Designing a nanobody against the DsbD N-terminal domain

A glutamate sits on a loop of our target, a Myxococcaceae protein containing a thiol:disulfide interchange protein DsbD N-terminal domain. Nearby lie a phenylalanine and two cysteines on strands, and this is where our nanobody is modelled to sit. Everything said here about structures and binding comes from computation, not measurement.

Target: MDPASLYEVTTEGTSTQVKAGEKGTFVLAIKSKAGAHVSDEAPLKLELKGSQLTPAKEKLVLADSVARKAEGQAFADPRFEVPFTAAAAGKGSLDAKLVFFICTEKLCARQQKTFSLPVEVL

Starting nanobody: QVQLQESGGGLVQAGGSLRLSCAASGYTISSYSSGWYRQAPGKEREFVAAILTNGMAPYADSVKGRFTISRDNAKNTVYLQMNSLKPEDTAVYYCAATERKKGDKYYWGQGTQVTVSS

The predicted pose of the binder on its target:
């Protein structure tokens, strides 16, 4: 079984435009499929770098997730909402590297995903 | 109070083996996830191996097949068997423990030096 088939990562909700001097938000969520979960016992690391943009936090761990467990669930799908600012108009980008472990009853596998998201600063 | 004490580090020739030990006190290791991390000079601390509360043991790709993590619940001790050592394995090795469902809060040992000569 390919462990990458056990989840999806989305950046939906991430700001694609911000005015100079105002804040945007970087959003990243992991959505595990039935029978799988993101480990809360092995490390998660989310590194976030801005080009022409300044994230409020550049290195995130599972404890930084804003997600809450649903009633009756042993695990929560992680979600990160990281503010960023932009000083000057122009083209910026957010580059993210996510490392985590996806687990089932039979396996735990390390996963790495990278994203490069353009943000227009007005 | 959670305390972790590593031992078993030292100097070894490439191709050799070492076994690291991490004696835990202040908690029962079967209730925690345990792991090993390492840090070479000038580099960030990196994940090596963990043994989860259900007994599964994920490894970093660079050590898979050469290193084995295990635990002895009766001795409250976690081990890292390191075989086929390479100079790039040279680092300070840290034992770590985390409670399930507490996020990534880690308790750390003091570290033990492993040096692999060519």
């Amino acid at each position: 079984m390919d462990p990458a088939s056990l989840y999806e990562v989305t950046t939906e909700g991430t700001s694609t435009q911000v005015k100079a001097g105002e804040k945007g938000t970087f959003v990243l969520a992991i959505k595990s499929k039935a029978g799988a979960h993101v480990s809360d016992e092995a490390p998660l690391k989310l590194e976030l770098k801005g080009s022409q943009l300044t994230p409020a936090k550049e290195k995130l761990v599972l404890a930084d997730s804003v997600a809450r467990k649903a009633e009756g669930q042993a695990f929560a799908d992680p979600r990160f909402e990281v503010p960023f600012t932009a000083a000057a108009a122009g083209k910026g980008s957010l580059d993210a590297k996510l490392v985590f472990f996806i687990c089932t009853e039979k396996l735990c596998a390390r996963q790495q995903k990278t994203f490069s998201l353009p943000v227009e600063v007005l | 109070q959670v305390q972790l004490q590593e031992s078993g580090g030292g100097l070894v020739q490439a191709g050799g083996s070492l076994r690291l030990s991490c004696a835990a006190s202040g908690y029962t290791i079967s209730s925690y996830s345990s792991g090993w991390y390492r840090q070479a000079p000038g580099k960030e601390r990196e994940f090596v191996a963990a043994i989860l509360t259900n007994g599964m043991a994920p490894y970093a790709d660079s050590v898979k097949g050469r290193f084995t993590i295990s635990r002895d619940n009766a001795k409250n001790t976690v081990y890292l068997q390191m075989n086929s050592l390479k100079p790039e394995d040279t680092a300070v090795y840290y034992c770590a423990a985390t409670e399930r469902k507490k996020g990534d809060k880690y308790y750390w040992g003091q570290g033990t030096q492993v040096t692999v000569s060519s």

Numbering runs sequentially along each chain, with no antibody scheme. The glutamate is target E41, initially touched by nanobody S33, L52, T53 and R100. Each step mutates the baseline, the best design so far, and mutations always refer to the nanobody.

Step 1. D104M changes a CDR3 aspartate that touches target V61 and hydrogen bonds to the backbone of L62. In this binder, D104M boosts predicted binding and sets a new baseline. Methionine lies against target D40, E41 and L62, and a neutral chain probably suits those acidic neighbours better. Nanobody D61 gains a salt bridge to target R110, while S33 and R100 each lose a polar link to E41.

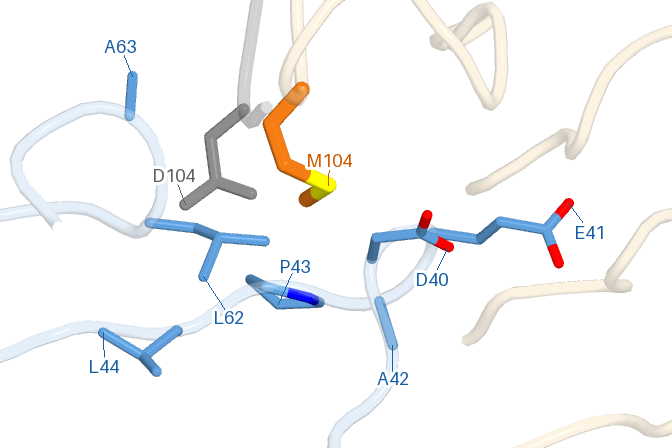
D104M, with the old side chain in gray, the new one in orange and target residues, including D40, E41 and L62, in blue. Each close-up shows one of several predicted models, with close polar atoms joined by dashes; some don't hold up in repeat predictions, and the text doesn't count them.

Step 2. T53N replaces a CDR2 threonine that rests against target E41 and hydrogen bonds to it through both backbone and side chain. Here, predicted binding suffers. The variant cannot be placed reliably, and asparagine may be the wrong shape despite its polarity.

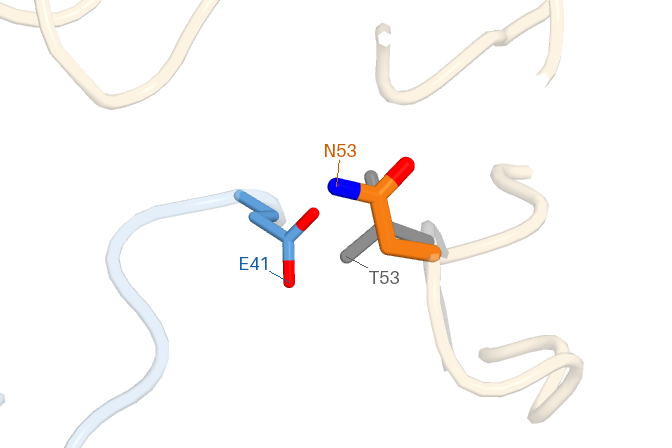
T53N beside target E41.

Step 3. L52Y alters the neighbouring leucine, which also leans on target E41. L52Y greatly weakens predicted binding. No dependable binding mode emerges, perhaps because the ring needs more room than there is.

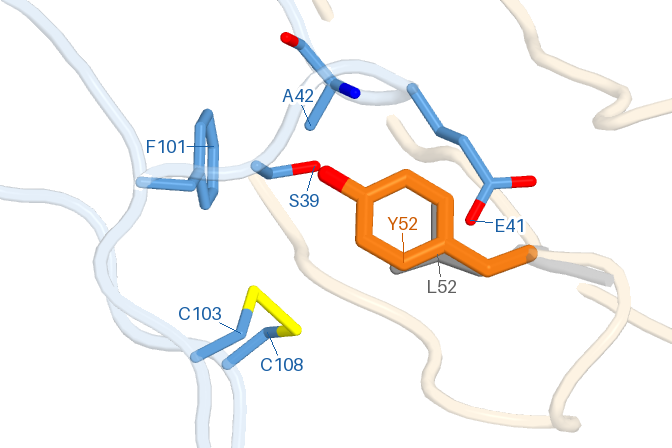
L52Y laid onto the earlier pose, near target E41, F101 and C108.

Step 4. S33K+R100H changes a CDR1 serine touching target E41 and a CDR3 arginine that touches D40, E41 and F75 and forms a salt bridge with D40. In this binder, the pair sharply reduces predicted binding. The pose becomes uncertain. Lysine could crowd E41 and histidine could fall short of D40, but their effects cannot be separated.

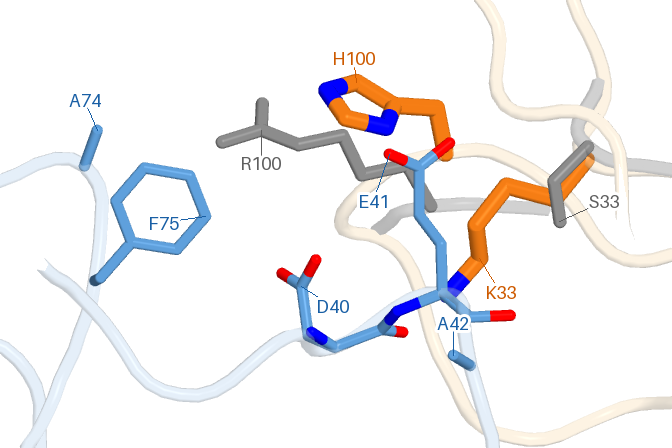
S33K+R100H laid onto the earlier pose, with target D40, E41 and F75.

Step 5. T53V removes the threonine hydroxyl that hydrogen bonds to target E41. Predicted binding is essentially unaffected, and the baseline stays. Valine keeps only the backbone hydrogen bond, and nanobody M104 slips off target L62. Set beside T53N, this suggests that a compact, branched shape matters more than the hydroxyl.

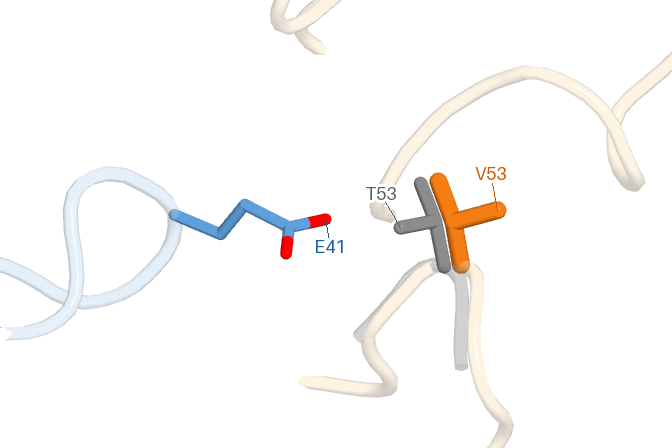
T53V next to target E41.

Step 6. P58V swaps a CDR2 proline lying against target F101 and C108. P58V improves predicted binding and is carried forward. Valine touches the same pair, and may fit this nonpolar patch better or relax the backbone. Nanobody S33 regains its hydrogen bond to the backbone of target E41, while M56 leaves target E105.

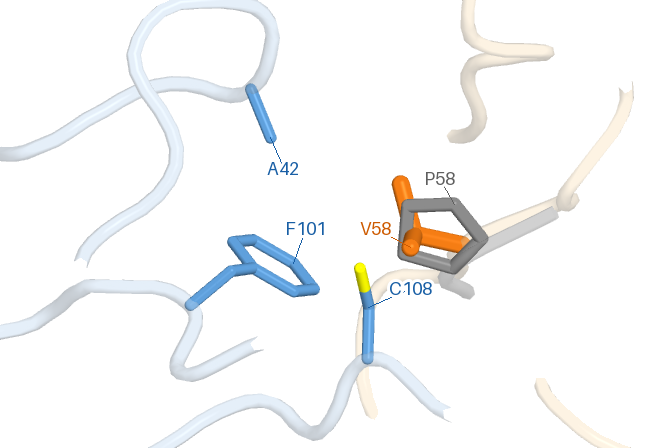
P58V with target A42, F101 and C108.

Step 7. T98V+K102R changes two CDR3 residues with no lasting hold on the target. In this binder, the pair boosts predicted binding, and both join the baseline. Neither new residue makes steady contact, though nanobody M104 gains target A42 and R100 loses target F75. An indirect effect on loop shape is possible, but the contacts leave the cause open.

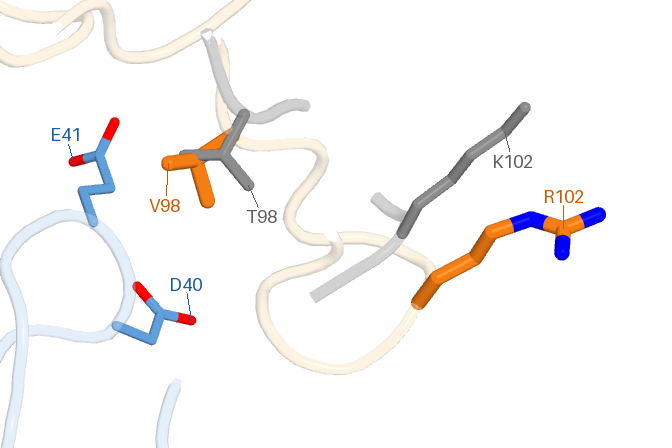
T98V+K102R, with target D40 and E41.

Step 8. T53G+M104L removes the threonine side chain at target E41 and replaces the methionine, which now spans target D40, E41, A42, P43 and L62. With these two, predicted binding suffers badly. Glycine keeps just the backbone hydrogen bond, leucine reaches only D40 and L62, and nanobody S33 loses its hydrogen bond. Either mutation could loosen the grip around E41.

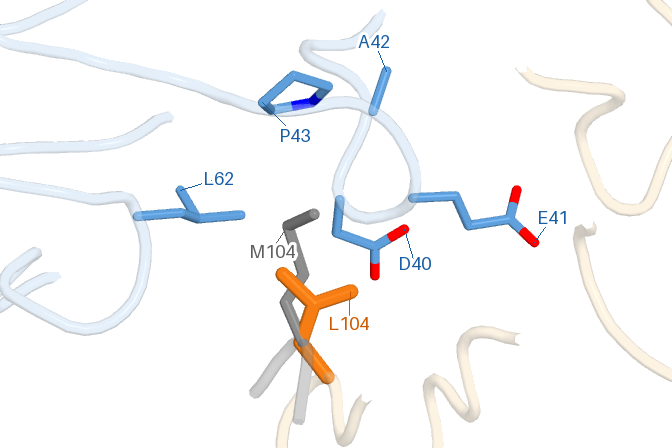
The M104L half of the pair, beside target D40 through P43 and L62.

Step 9. G103L adds a side chain to a CDR3 glycine that grazes target A63. G103L weakens predicted binding. Leucine finds no steady partner, so the loop may give up glycine's flexibility for nothing in return.

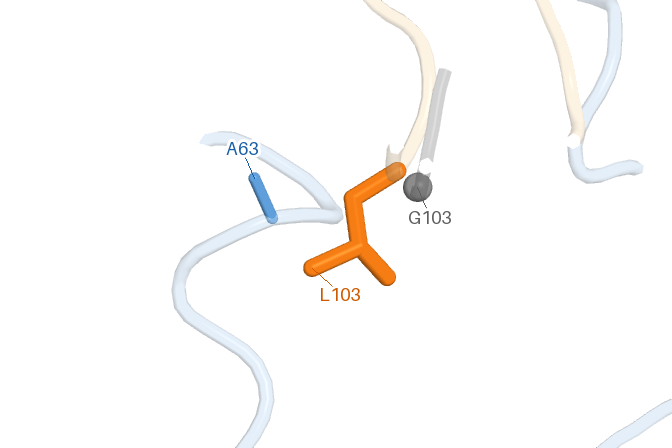
G103L near target A63.

Step 10. M56I changes a CDR2 methionine resting on target K106, L107 and C108. In this binder, M56I does not appreciably alter predicted binding and is not kept. Isoleucine covers the same residues, suggesting that either hydrophobic shape will do.

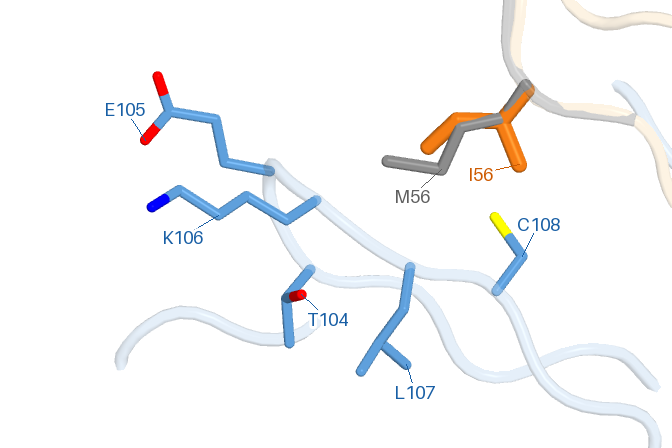
M56I along target T104 through C108.

Step 11. Y59R+M104E replaces a CDR2 tyrosine that brushes target F101 and R110, plus the methionine spanning target D40 through P43 and L62. Predicted binding suffers heavily. Arginine remains peripheral, and glutamate keeps only L62. Both put like charges near each other, arginine by target R110 and glutamate by D40 and E41, so either may contribute.

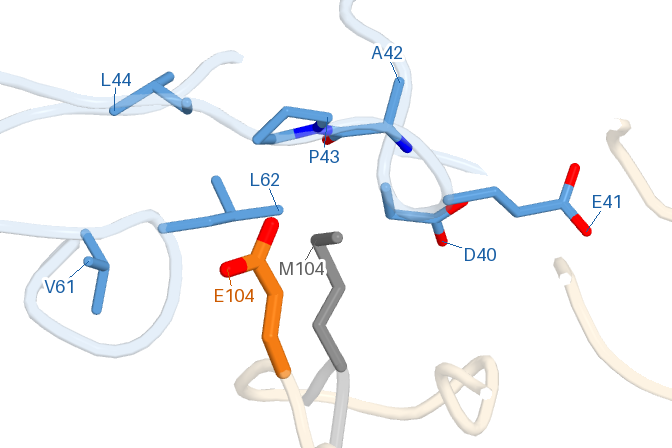
The M104E half of the pair, with target D40, E41 and L62.

Step 12. S33A+M56I changes the serine that touches target E41 and hydrogen bonds to its backbone, along with the methionine on target K106, L107 and C108. S33A+M56I improves predicted binding and becomes the baseline. Isoleucine keeps those contacts, and alanine touches E41 without the hydrogen bond. Since M56I alone was neutral, S33A is the likely source, perhaps because a methyl group fits here without the cost of burying a hydroxyl.

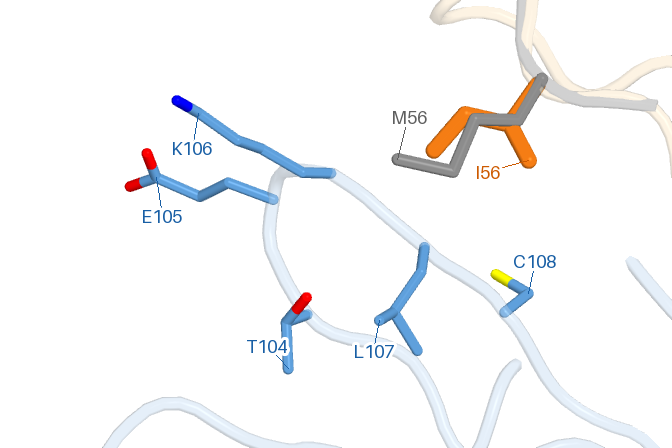
The M56I half of the pair, beside target K106, L107 and C108.

Step 13. S34T+K101G alters one CDR1 and one CDR3 residue, neither in regular contact with the target. In this binder, the pair leaves predicted binding about the same, and the baseline stands. Both positions stay clear of the interface, which probably explains the tolerance, although nanobody L52 picks up target C108.

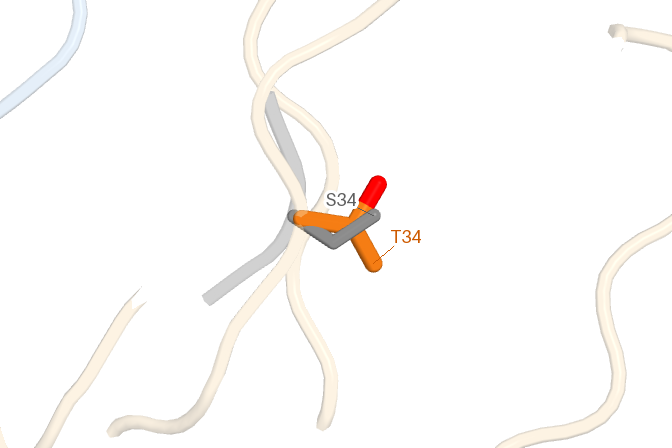
S34T, with no target residue close enough to draw.

Step 14. G103L returns on the current baseline, where the glycine skims target L62 and A63. This time, predicted binding suffers greatly. Leucine only brushes A63, and nanobody M104 loses target A42 and P43. Glycine may allow the turn that seats its neighbour.

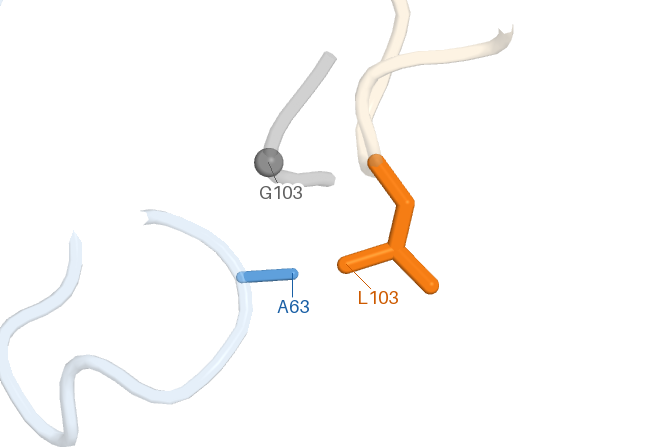
G103L near target A63, with the old binder laid onto the new pose.

Step 15. K101G, now alone, removes a lysine with no steady target partner. K101G has no clear effect on predicted binding and is left behind. Glycine makes no steady contact either, and nanobody L52 again reaches target C108. The lysine appears dispensable.

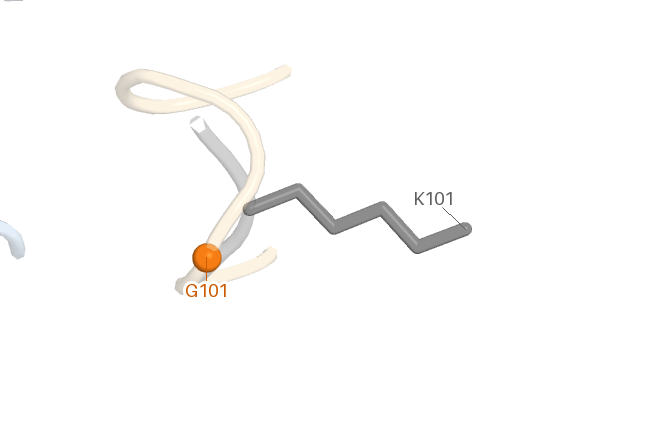
K101G, with no target residue within drawing range.

Step 16. I56E puts an acid in place of the isoleucine covering target K106, L107 and C108. In this binder, I56E strongly reduces predicted binding. Glutamate touches C108 and hydrogen bonds to its backbone, but loses K106 and L107. That bond probably cannot repay the lost hydrophobic cover, and nearby target E105 may repel the charge.

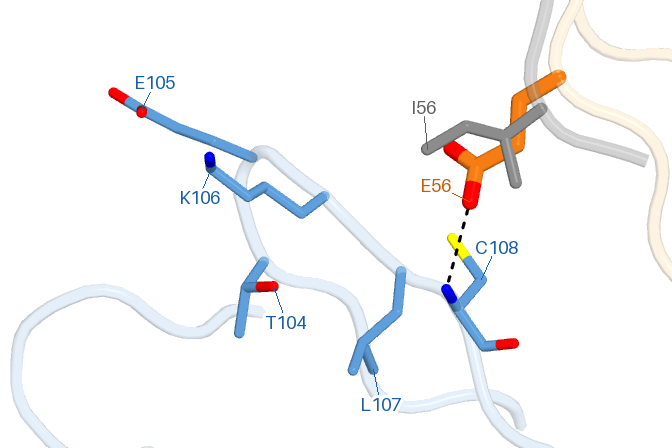
I56E beside target E105, K106, L107 and C108.

Step 17. R100S+G103K changes the glycine skimming target L62 and A63, and the arginine that touches target D40 and E41, pairs with D40's charge and hydrogen bonds to the A74 backbone. For this pair, predicted binding suffers. Serine merely touches D40, lysine grazes A63, and nanobody M104 loses target P43. The missing salt bridge and the missing glycine are both plausible causes.

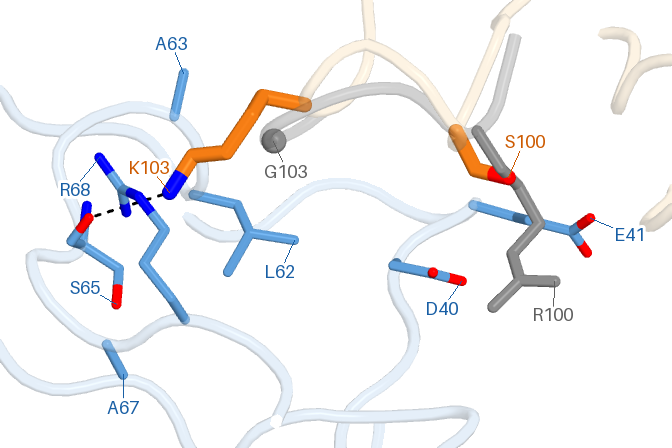
R100S+G103K, with target D40, E41, L62 and A63.

Step 18. R102K restores lysine in place of an arginine lying near the like charge of target R68. R102K has little effect on predicted binding, so the arginine stays. Lysine only brushes target A63. This indifference hints that T98V mattered more in step 7, though the baseline has since changed.

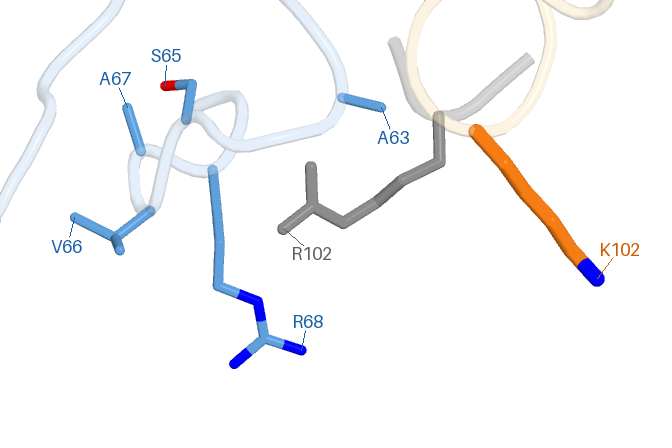
R102K near target A63 and R68.

The best design comes from step 12 and carries S33A+M56I+P58V+T98V+K102R+D104M. It is predicted to bind far better than the start, with a confidently modelled interface.

Final nanobody: QVQLQESGGGLVQAGGSLRLSCAASGYTISSYASGWYRQAPGKEREFVAAILTNGIAVYADSVKGRFTISRDNAKNTVYLQMNSLKPEDTAVYYCAAVERKRGMKYYWGQGTQVTVSS

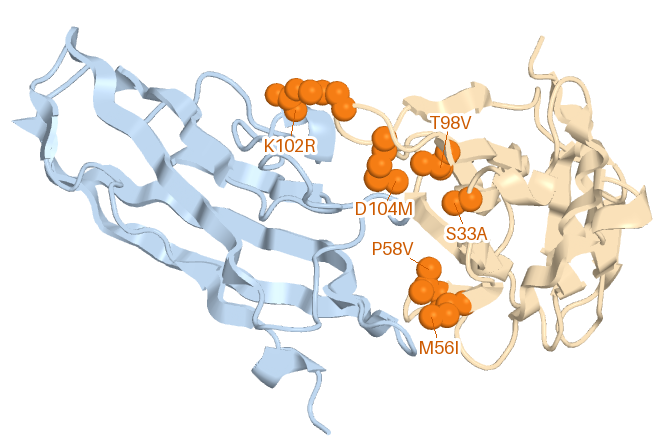
The final complex, with the target in pale blue, the nanobody in pale orange and the changed side chains as orange spheres.

So what does this target want? Around its E41, the predictions favor a close fit from the nanobody: alanine at 33, leucine at 52 and a small branched residue at 53. They favor methionine at 104, reaching across target D40 through P43 to L62, with glycine before it at 103. The arginine at 100 pairs with target D40 and seems worth keeping, though it was never changed alone.

Along target F101 and K106 through C108, the predictions favor hydrophobic side chains, with valine at nanobody position 58 and isoleucine or methionine at 56. Valine at 98 may help indirectly, while 34, 101 and 102 tolerate the changes tried. The unmutated framework contributes too: F47 meets target P43 and F101, E44 forms salt bridges with target K45 and K59, and D61 forms one with target R110.

The predictions argue against tyrosine at nanobody position 52, asparagine at 53, leucine at 103 and acids at 56 or 104. Around these positions, they generally reward a well-fitted side chain more than an extra hydrogen bond.